Scientist: A lysine stands on a loop beside a largely hydrophobic patch of helices in our target, a MerR family transcriptional regulator from an unclassified Arthrobacter. A 74-residue minibinder lays two helices across this site.

The target sequence is: MRIGELARRAGVSTRALRYYEEQGLLTPARTTAGHRIYTEASLARVQLIQLLFTAGLSSRLLVRLLPAIDAKYLELDLVARLEAERARLAANISELQAAHRRLGVLLDISADPDDRECATTLD

The starting binder is: EEEEEEKKEELERLIEALQNDLKEGEEKLRKIKEKGDDGDEEKEEIERRIYGFIRLMSEIIELAKEELEELENQ

The two are predicted to dock like this:
């Protein structure tokens, strides 16, 4: 199949597919004329890439992860990178949760300013 | 509407492919355990790496099933 059909079936733009190729995540075959051609395996690969991006994994990590899946073997270096990425995400979650709580306090103050004098109203 | 059904079907095919990869990893682990001497450090390291793959694939399959469930609830 050509890039347009792959994009349609995978539910992504052709721009996203070109990005995946640039990052080394997707490798199309070539016709004898040199045109890109994609297979059912290409579709499965794109879907897997999208799934992993939705899970918050970076393209840099995926470049190592996808070959490990193909080899059915999880190298120690990759394990360490996955652990580091998980720790980074946990820190981001904590920061977002703190921000969410602070906004909740501001909204409570705006709804009942008697609890805090000179509270600023959120209009 | 036809595109939503096609997306569900493609995601189901992905899940099946991932489940087959998992089964291959499990088979690979079983074969390694049947070979060689117990206590071989190189064998045990290989087993740990394959077991790590098996756990990884299980998590990826769960992610894919969650995505499919979201599509089915629309």
């Amino acid at each position: 199949m050509r890039i347009g059909e792959l994009a349609r079936r995978a539910g992504v733009s052709t721009r996203a597919l070109r990005y995946y190729e640039e990052q080394g995540l997707l490798t199309p075959a070539r016709t004898t004329a040199g045109h890109r051609i994609y297979t059912e395996a290409s579709l499965a690969r794109v879907q897997l890439i999208q799934l992993l991006f939705t899970a918050g994994l970076s393209s840099r990590l995926l470049v190592r992860l996808l070959p490990a899946i193909d080899a059915k073997y999880l190298e120690l270096d990759l394990v360490a990178r996955l652990e580091a990425e998980r720790a980074r995400l946990a820190a981001n979650i904590s920061e977002l949760q703190a921000a969410h709580r602070r906004l909740g306090v501001l909204l409570d103050i705006s709804a009942d300013p008697d609890d805090r004098e000179c509270a600023t109203t959120l209009d | 509407e036809e595109e939503e059904e096609e997306k569900k079907e493609e995601l189901e095919r992905l899940i099946e492919a991932l489940q087959n990869d998992l089964k291959e990893g499990e088979e690979k682990l079983r074969k390694i355990k049947e070979k060689g001497d117990d206590g071989d450090e190189e064998k045990e390291e290989i087993e740990r790496r394959i077991y790590g793959f098996i756990r990884l694939m299980s998590e990826i399959i769960e992610l894919a099933k969650e995505e499919l469930e979201e599509l089915e609830n629309q």

How are its variants judged?

Colleague: Each is made from and compared with the reference, the best design so far. All structures and outcomes come from computation, and none is measured in an experiment.

Scientist: Take E6T, K28F, R49Y and F53M together. Binder E6 forms a salt bridge with target R8, and K28 hydrogen-bonds to the target backbone at A71. R49 lies along target residues Y73 to L76, and F53 rests on the target's I69, Y73 and that loop lysine, K72.

Colleague: This variant is a far poorer predicted binder. It docks differently, with Y49 against target A55, N92 and L96, and M53 against A55, L89 and I93. Replacing several loop contacts at once probably removes what holds the original placement.

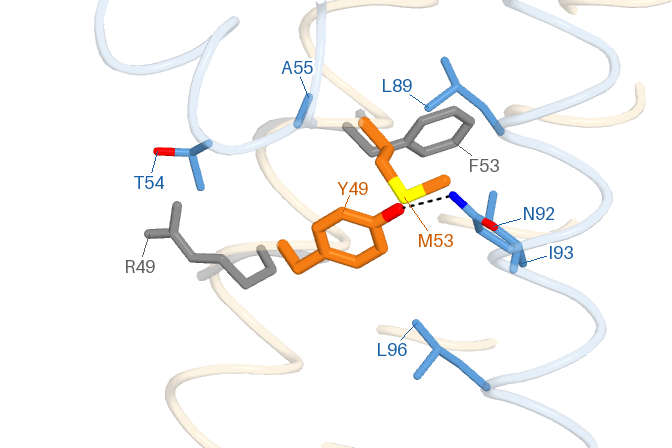
R49Y and F53M near target A55, L89, N92 and L96, with the old binder laid onto the new pose, old side chains in gray, new ones in orange and target residues in blue. Here and below, any dashes link polar atoms that lie close in one sampled model; the description keeps to bonds found in a majority of the models.

Scientist: What about E10D, L11P, L14K and L63K? E10 pairs with target R9, L11 grazes Q47, L14 sits against A44, Q47 and L48, and L63 covers L51 and A55.

Colleague: Predicted affinity is much lower, and no reliable complex emerges. Lysines on hydrophobic surfaces and a proline within the first helix are all plausible causes.

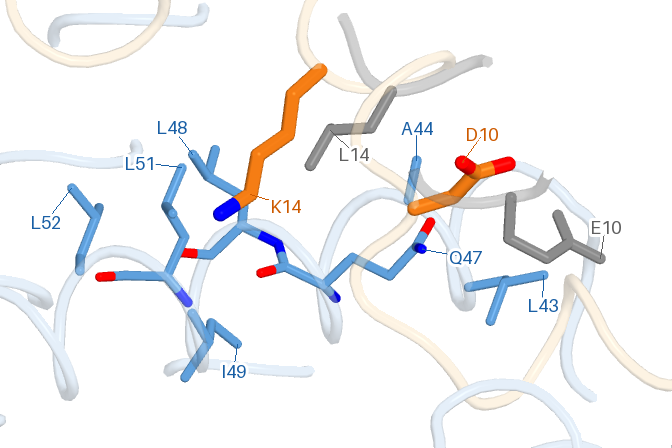
L14K and E10D laid onto the earlier pose, near target A44, Q47 and L48.

Scientist: Suppose L14K comes with E10R, E24I and A64R. E24 forms a salt bridge with target K72, while A64 just reaches target L51.

Colleague: The set is predicted to be highly damaging, with no convincing docking. It removes two acidic partners of the target's R9 and K72 and again puts charge at position 14, any of which could contribute.

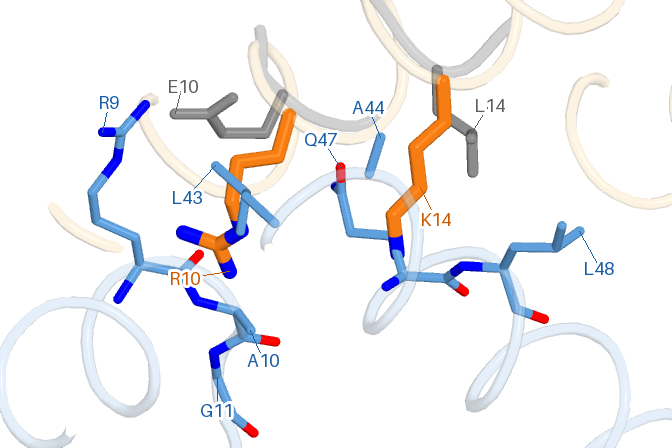
L14K and E10R laid onto the earlier pose, near target R9, A44 and L48.

Scientist: And I60A alone? That isoleucine rests against target L52.

Colleague: It is predicted to be strongly deleterious. The binder no longer settles into a clear position, which suggests that alanine is too short to fill an important hydrophobic contact.

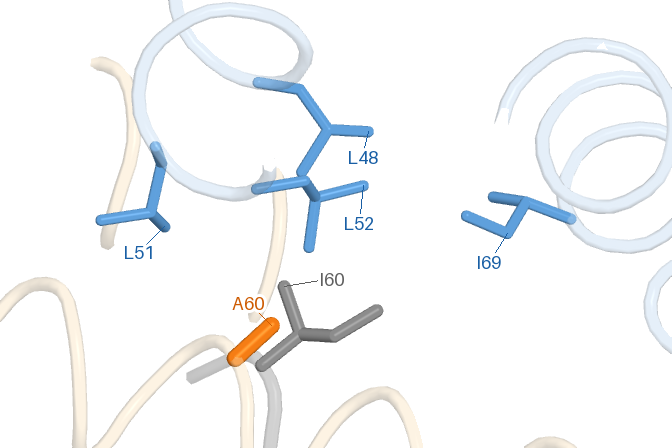
I60A beside target L48, L51, L52 and I69.

Scientist: D21E keeps the charge of an aspartate that both lies against target K72 and forms a salt bridge with it. What happens?

Colleague: Predicted affinity is lower. Glutamate retains the salt bridge but loses the packing, perhaps because the longer side chain fits less snugly beside the lysine.

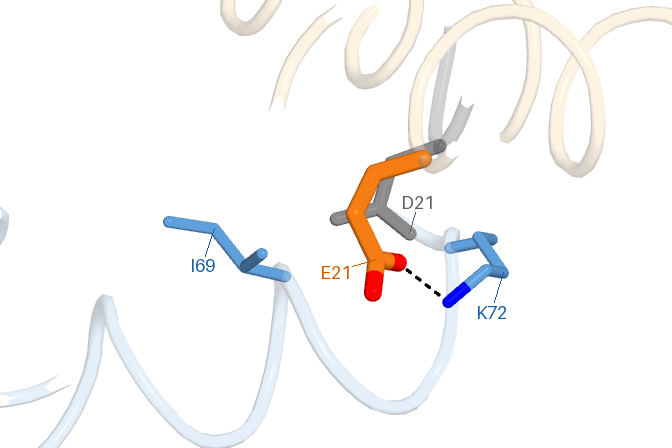
D21E beside target I69 and K72.

Scientist: How does F53P fare, replacing the ring that meets target I69, K72 and Y73?

Colleague: It gives a much poorer predicted binder, without a dependable placement. Proline removes the aromatic surface and probably distorts the second helix too, since it lacks a backbone NH for helical hydrogen bonding.

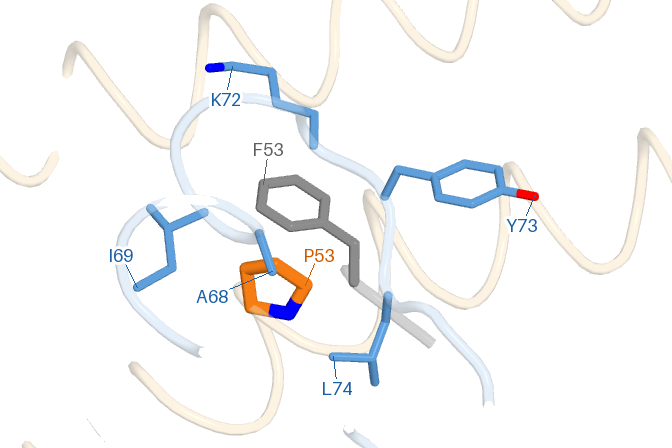
F53P laid onto the earlier pose, near target I69, K72 and Y73.

Scientist: Consider K28H, L56V, L63K and E67K. In that order, the old residues touch the target at the A71 backbone, at L65, at L51 and A55, and faintly at L51.

Colleague: Together they are predicted to be harmful. H28 and K67 make no lasting contact, V56 shifts to target L74, and K63 only skims L51. Binder L14 also loses target A44. Thinner hydrophobic coverage may be responsible, though no single mutation can be blamed.

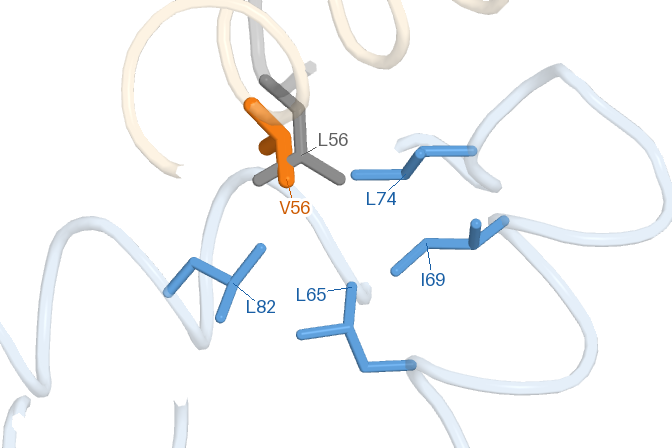
L56V among target L65, I69 and L74.

Scientist: What does F53W do where phenylalanine meets target I69, K72 and Y73?

Colleague: It is predicted to be beneficial, and this variant becomes the reference. Tryptophan keeps those contacts and adds hydrogen bonding to the target backbone at A68 and I69, although binder D21 loosens from K72. The likely advantage is that indole offers both a broad ring and an NH donor, which phenylalanine lacks.

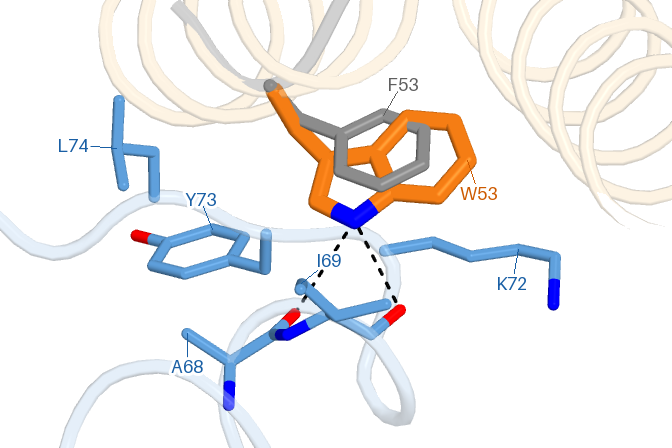
F53W beside target A68, I69, K72 and Y73.

Scientist: With W53 in place, take D21A, R49Q, I60D and L63V. D21 now only brushes target K72, and R49 follows the loop, bonding backbone to backbone with L74. I60 meets target L52 and I69, and L63 meets L51 and A55.

Colleague: Predicted affinity is far lower, and the docking is uncertain. Aspartate at the hydrophobic position 60 is a natural suspect given I60A, but the other mutations may add to the loss.

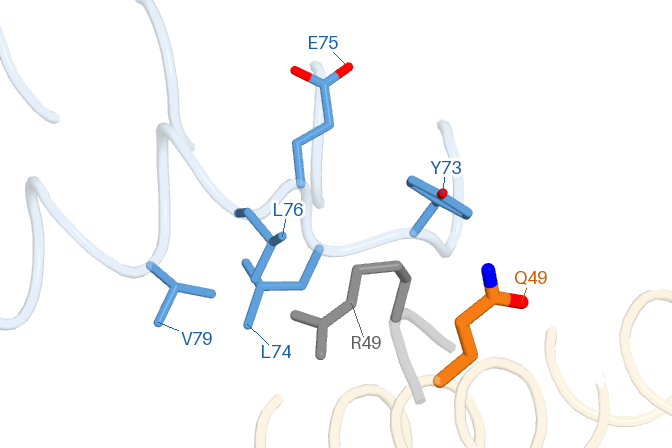
R49Q laid onto the earlier pose, near target Y73, L74, E75 and L76.

Scientist: What of E6F, E10P, A64M and E67L? E6 and E10 pair with target R8 and R9. A64 and E67 lightly touch target L51, with E67 also reaching T54.

Colleague: The combination is predicted to be very harmful and yields no trustworthy complex. Losing both salt bridges while putting proline into a helix could account for that.

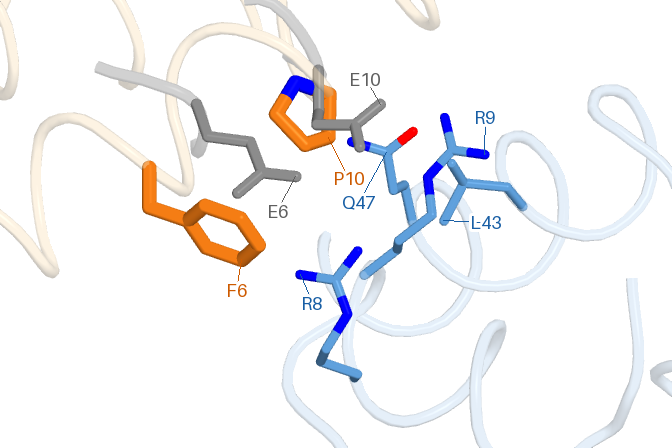
E10P and E6F laid onto the earlier pose, near target R8, R9 and Q47.

Scientist: And A64V by itself, where alanine hardly reaches target L51?

Colleague: That variant is a far poorer predicted binder. Valine does press against L51, but binder L14 loses target Q47 and binder I60 loses L52. The branched side chain may wedge the surfaces apart, so that a local gain costs contacts elsewhere.

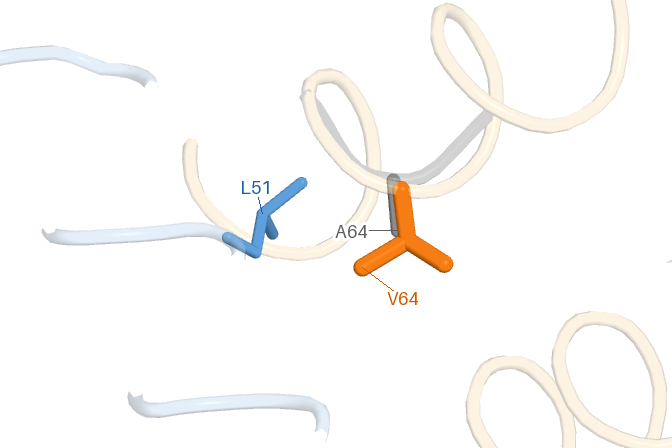
A64V beside target L51.

Scientist: E67S changes a glutamate that skims target L51 and T54. Does it matter?

Colleague: It is predicted to be neutral, so the reference keeps E67. Serine still grazes L51, and binder R49 picks up target E75. Position 67 seems too peripheral to contribute much.

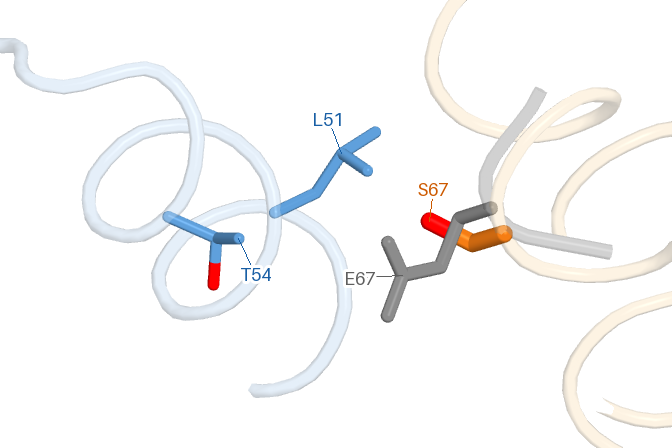
E67S beside target L51 and T54.

Scientist: How about L14F, D21S, K28N and D38P? In this reference L14 rests on target Q47, D21 brushes K72, and K28 bonds to the backbone of A71 and K72. D38, in the binder's loop, has no stable partner on the target.

Colleague: Predicted affinity is higher, and all four mutations pass into the new reference. F14 spreads over target A44, Q47, L48 and L51, while S21 and N28 only graze K72 and P38 makes no regular contact. Wider hydrophobic coverage by the ring is the likeliest explanation, but its effect is not isolated.

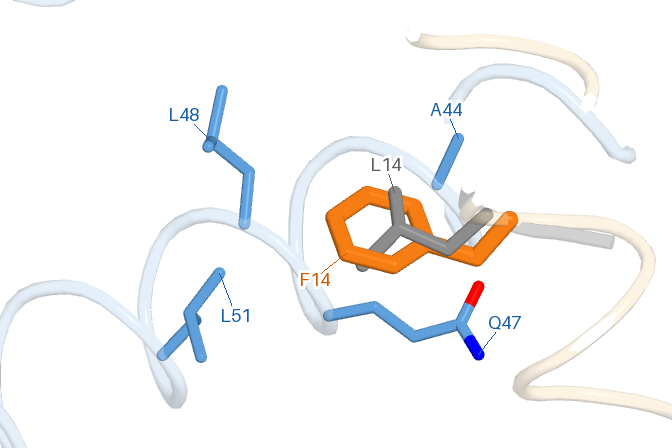
L14F against target A44, Q47, L48 and L51.

Scientist: From there, take F14L, I46A, R49H and W53Y. F14 covers that patch, I46 lightly touches target Y73, and R49 and W53 hold the target loop and its flanks.

Colleague: These are predicted to be severely deleterious. L14 lacks the ring's contacts with target L48 and L51, and Y53 keeps its packing but loses the backbone hydrogen bonding. H49 and A46 preserve the old contacts, and binder L56 gains target L65 and L74. That points tentatively to positions 14 and 53.

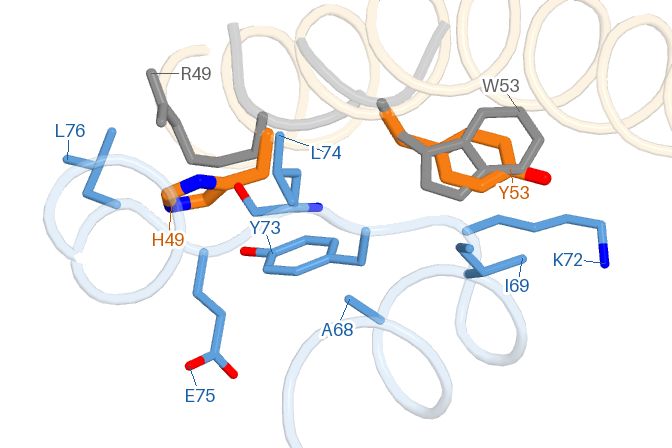
R49H and W53Y beside target I69, K72, Y73, L74 and L76.

Scientist: What follows from I50H, where isoleucine makes glancing contact with target K72 and Y73?

Colleague: It is predicted to be tolerated, with little change, and is not carried forward. Histidine hydrogen-bonds to the K72 backbone and leans on Y73. Those added contacts do not explain the flat result.

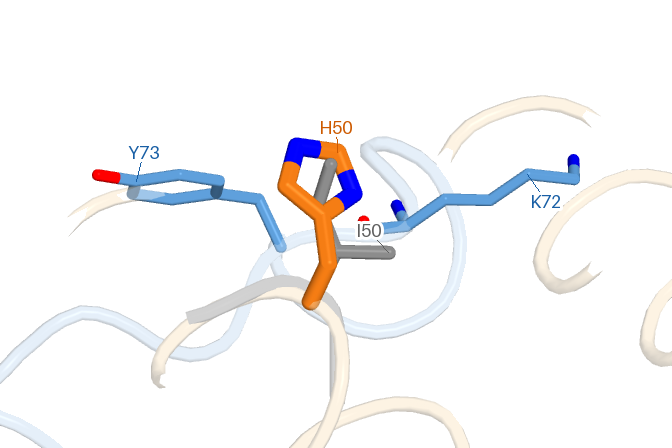
I50H beside target K72 and Y73.

Scientist: Suppose F14L comes with S21T, E45K and L56A. F14 spans its helical patch, while the others have faint target contacts: S21 with K72, E45 with L76, and L56 with L65, I69 and L74.

Colleague: The result is a much poorer predicted binder. L14 again misses target L48 and L51, K45 loses touch, and A56 only brushes L74, though W53 gains packing there. The repeated loss supports a role for F14, but other mutations accompany it both times.

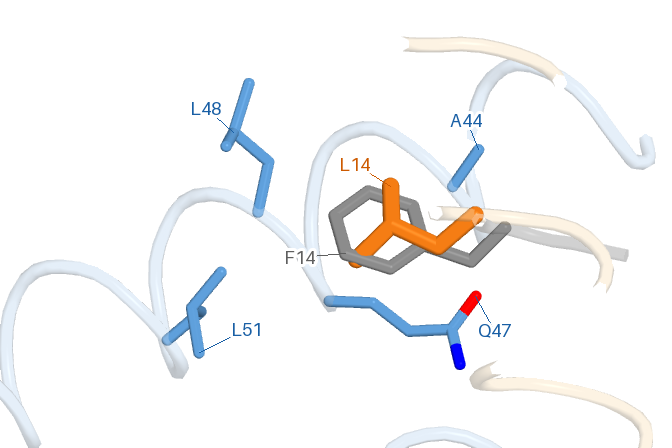
F14L beside target A44, Q47, L48 and L51.

Scientist: And N28Y, G52V, W53M and A64M? N28, G52 and A64 just reach target K72, L74 and L51 respectively, and W53 has its packing and backbone hydrogen bonding around I69.

Colleague: They are predicted to be very damaging, leaving no well-defined complex. Methionine cannot supply the indole's NH, and extra bulk at 52 and 64 may crowd the interface.

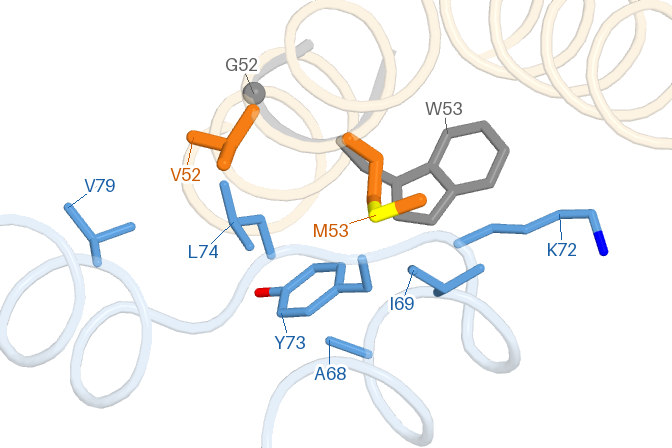
W53M and G52V laid onto the earlier pose, near target A68, I69, Y73 and L74.

Scientist: Which design comes out best overall?

Colleague: The one carrying L14F, D21S, K28N, D38P and F53W. It is a far better predicted binder than the start, with a confidently modelled interface.

Its sequence is: EEEEEEKKEELERFIEALQNSLKEGEENLRKIKEKGDPGDEEKEEIERRIYGWIRLMSEIIELAKEELEELENQ

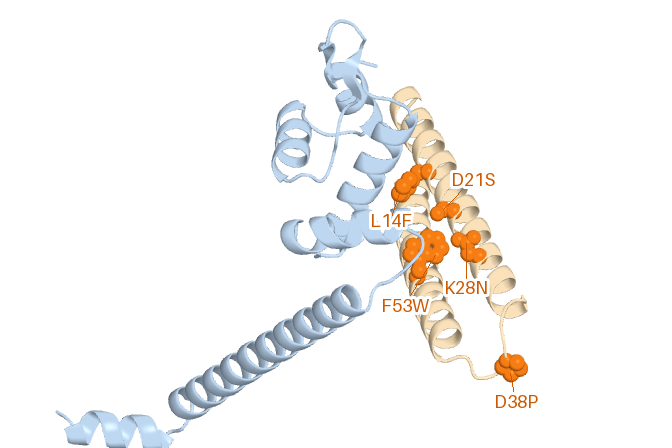
The whole final complex, with the target in pale blue, the binder in pale orange and side chains that differ from the start as orange spheres.

Scientist: So what does this target want from a binder?

Colleague: The predictions favor tryptophan at binder position 53, lying against target I69, K72 and Y73 while hydrogen-bonding to the nearby backbone, and a sizeable hydrophobic residue such as isoleucine at 60, against L52 and I69. Single mutations support both. Less directly, they favor phenylalanine at 14 and leucine at 63 for the target surface around L48 and L51.

Around that core, the best design keeps acidic residues at 6, 10 and 24, facing target R8, R9 and K72, and lays R49 along the loop with a backbone hydrogen bond to L74. Positions 50 and 67 appear to have some freedom.

The predictions argue for keeping position 64 small. They also disfavor prolines within the helices and charges at 14, 60 or 63, although those charges appear only alongside other mutations. An added contact does not always raise predicted affinity, especially when it displaces existing ones.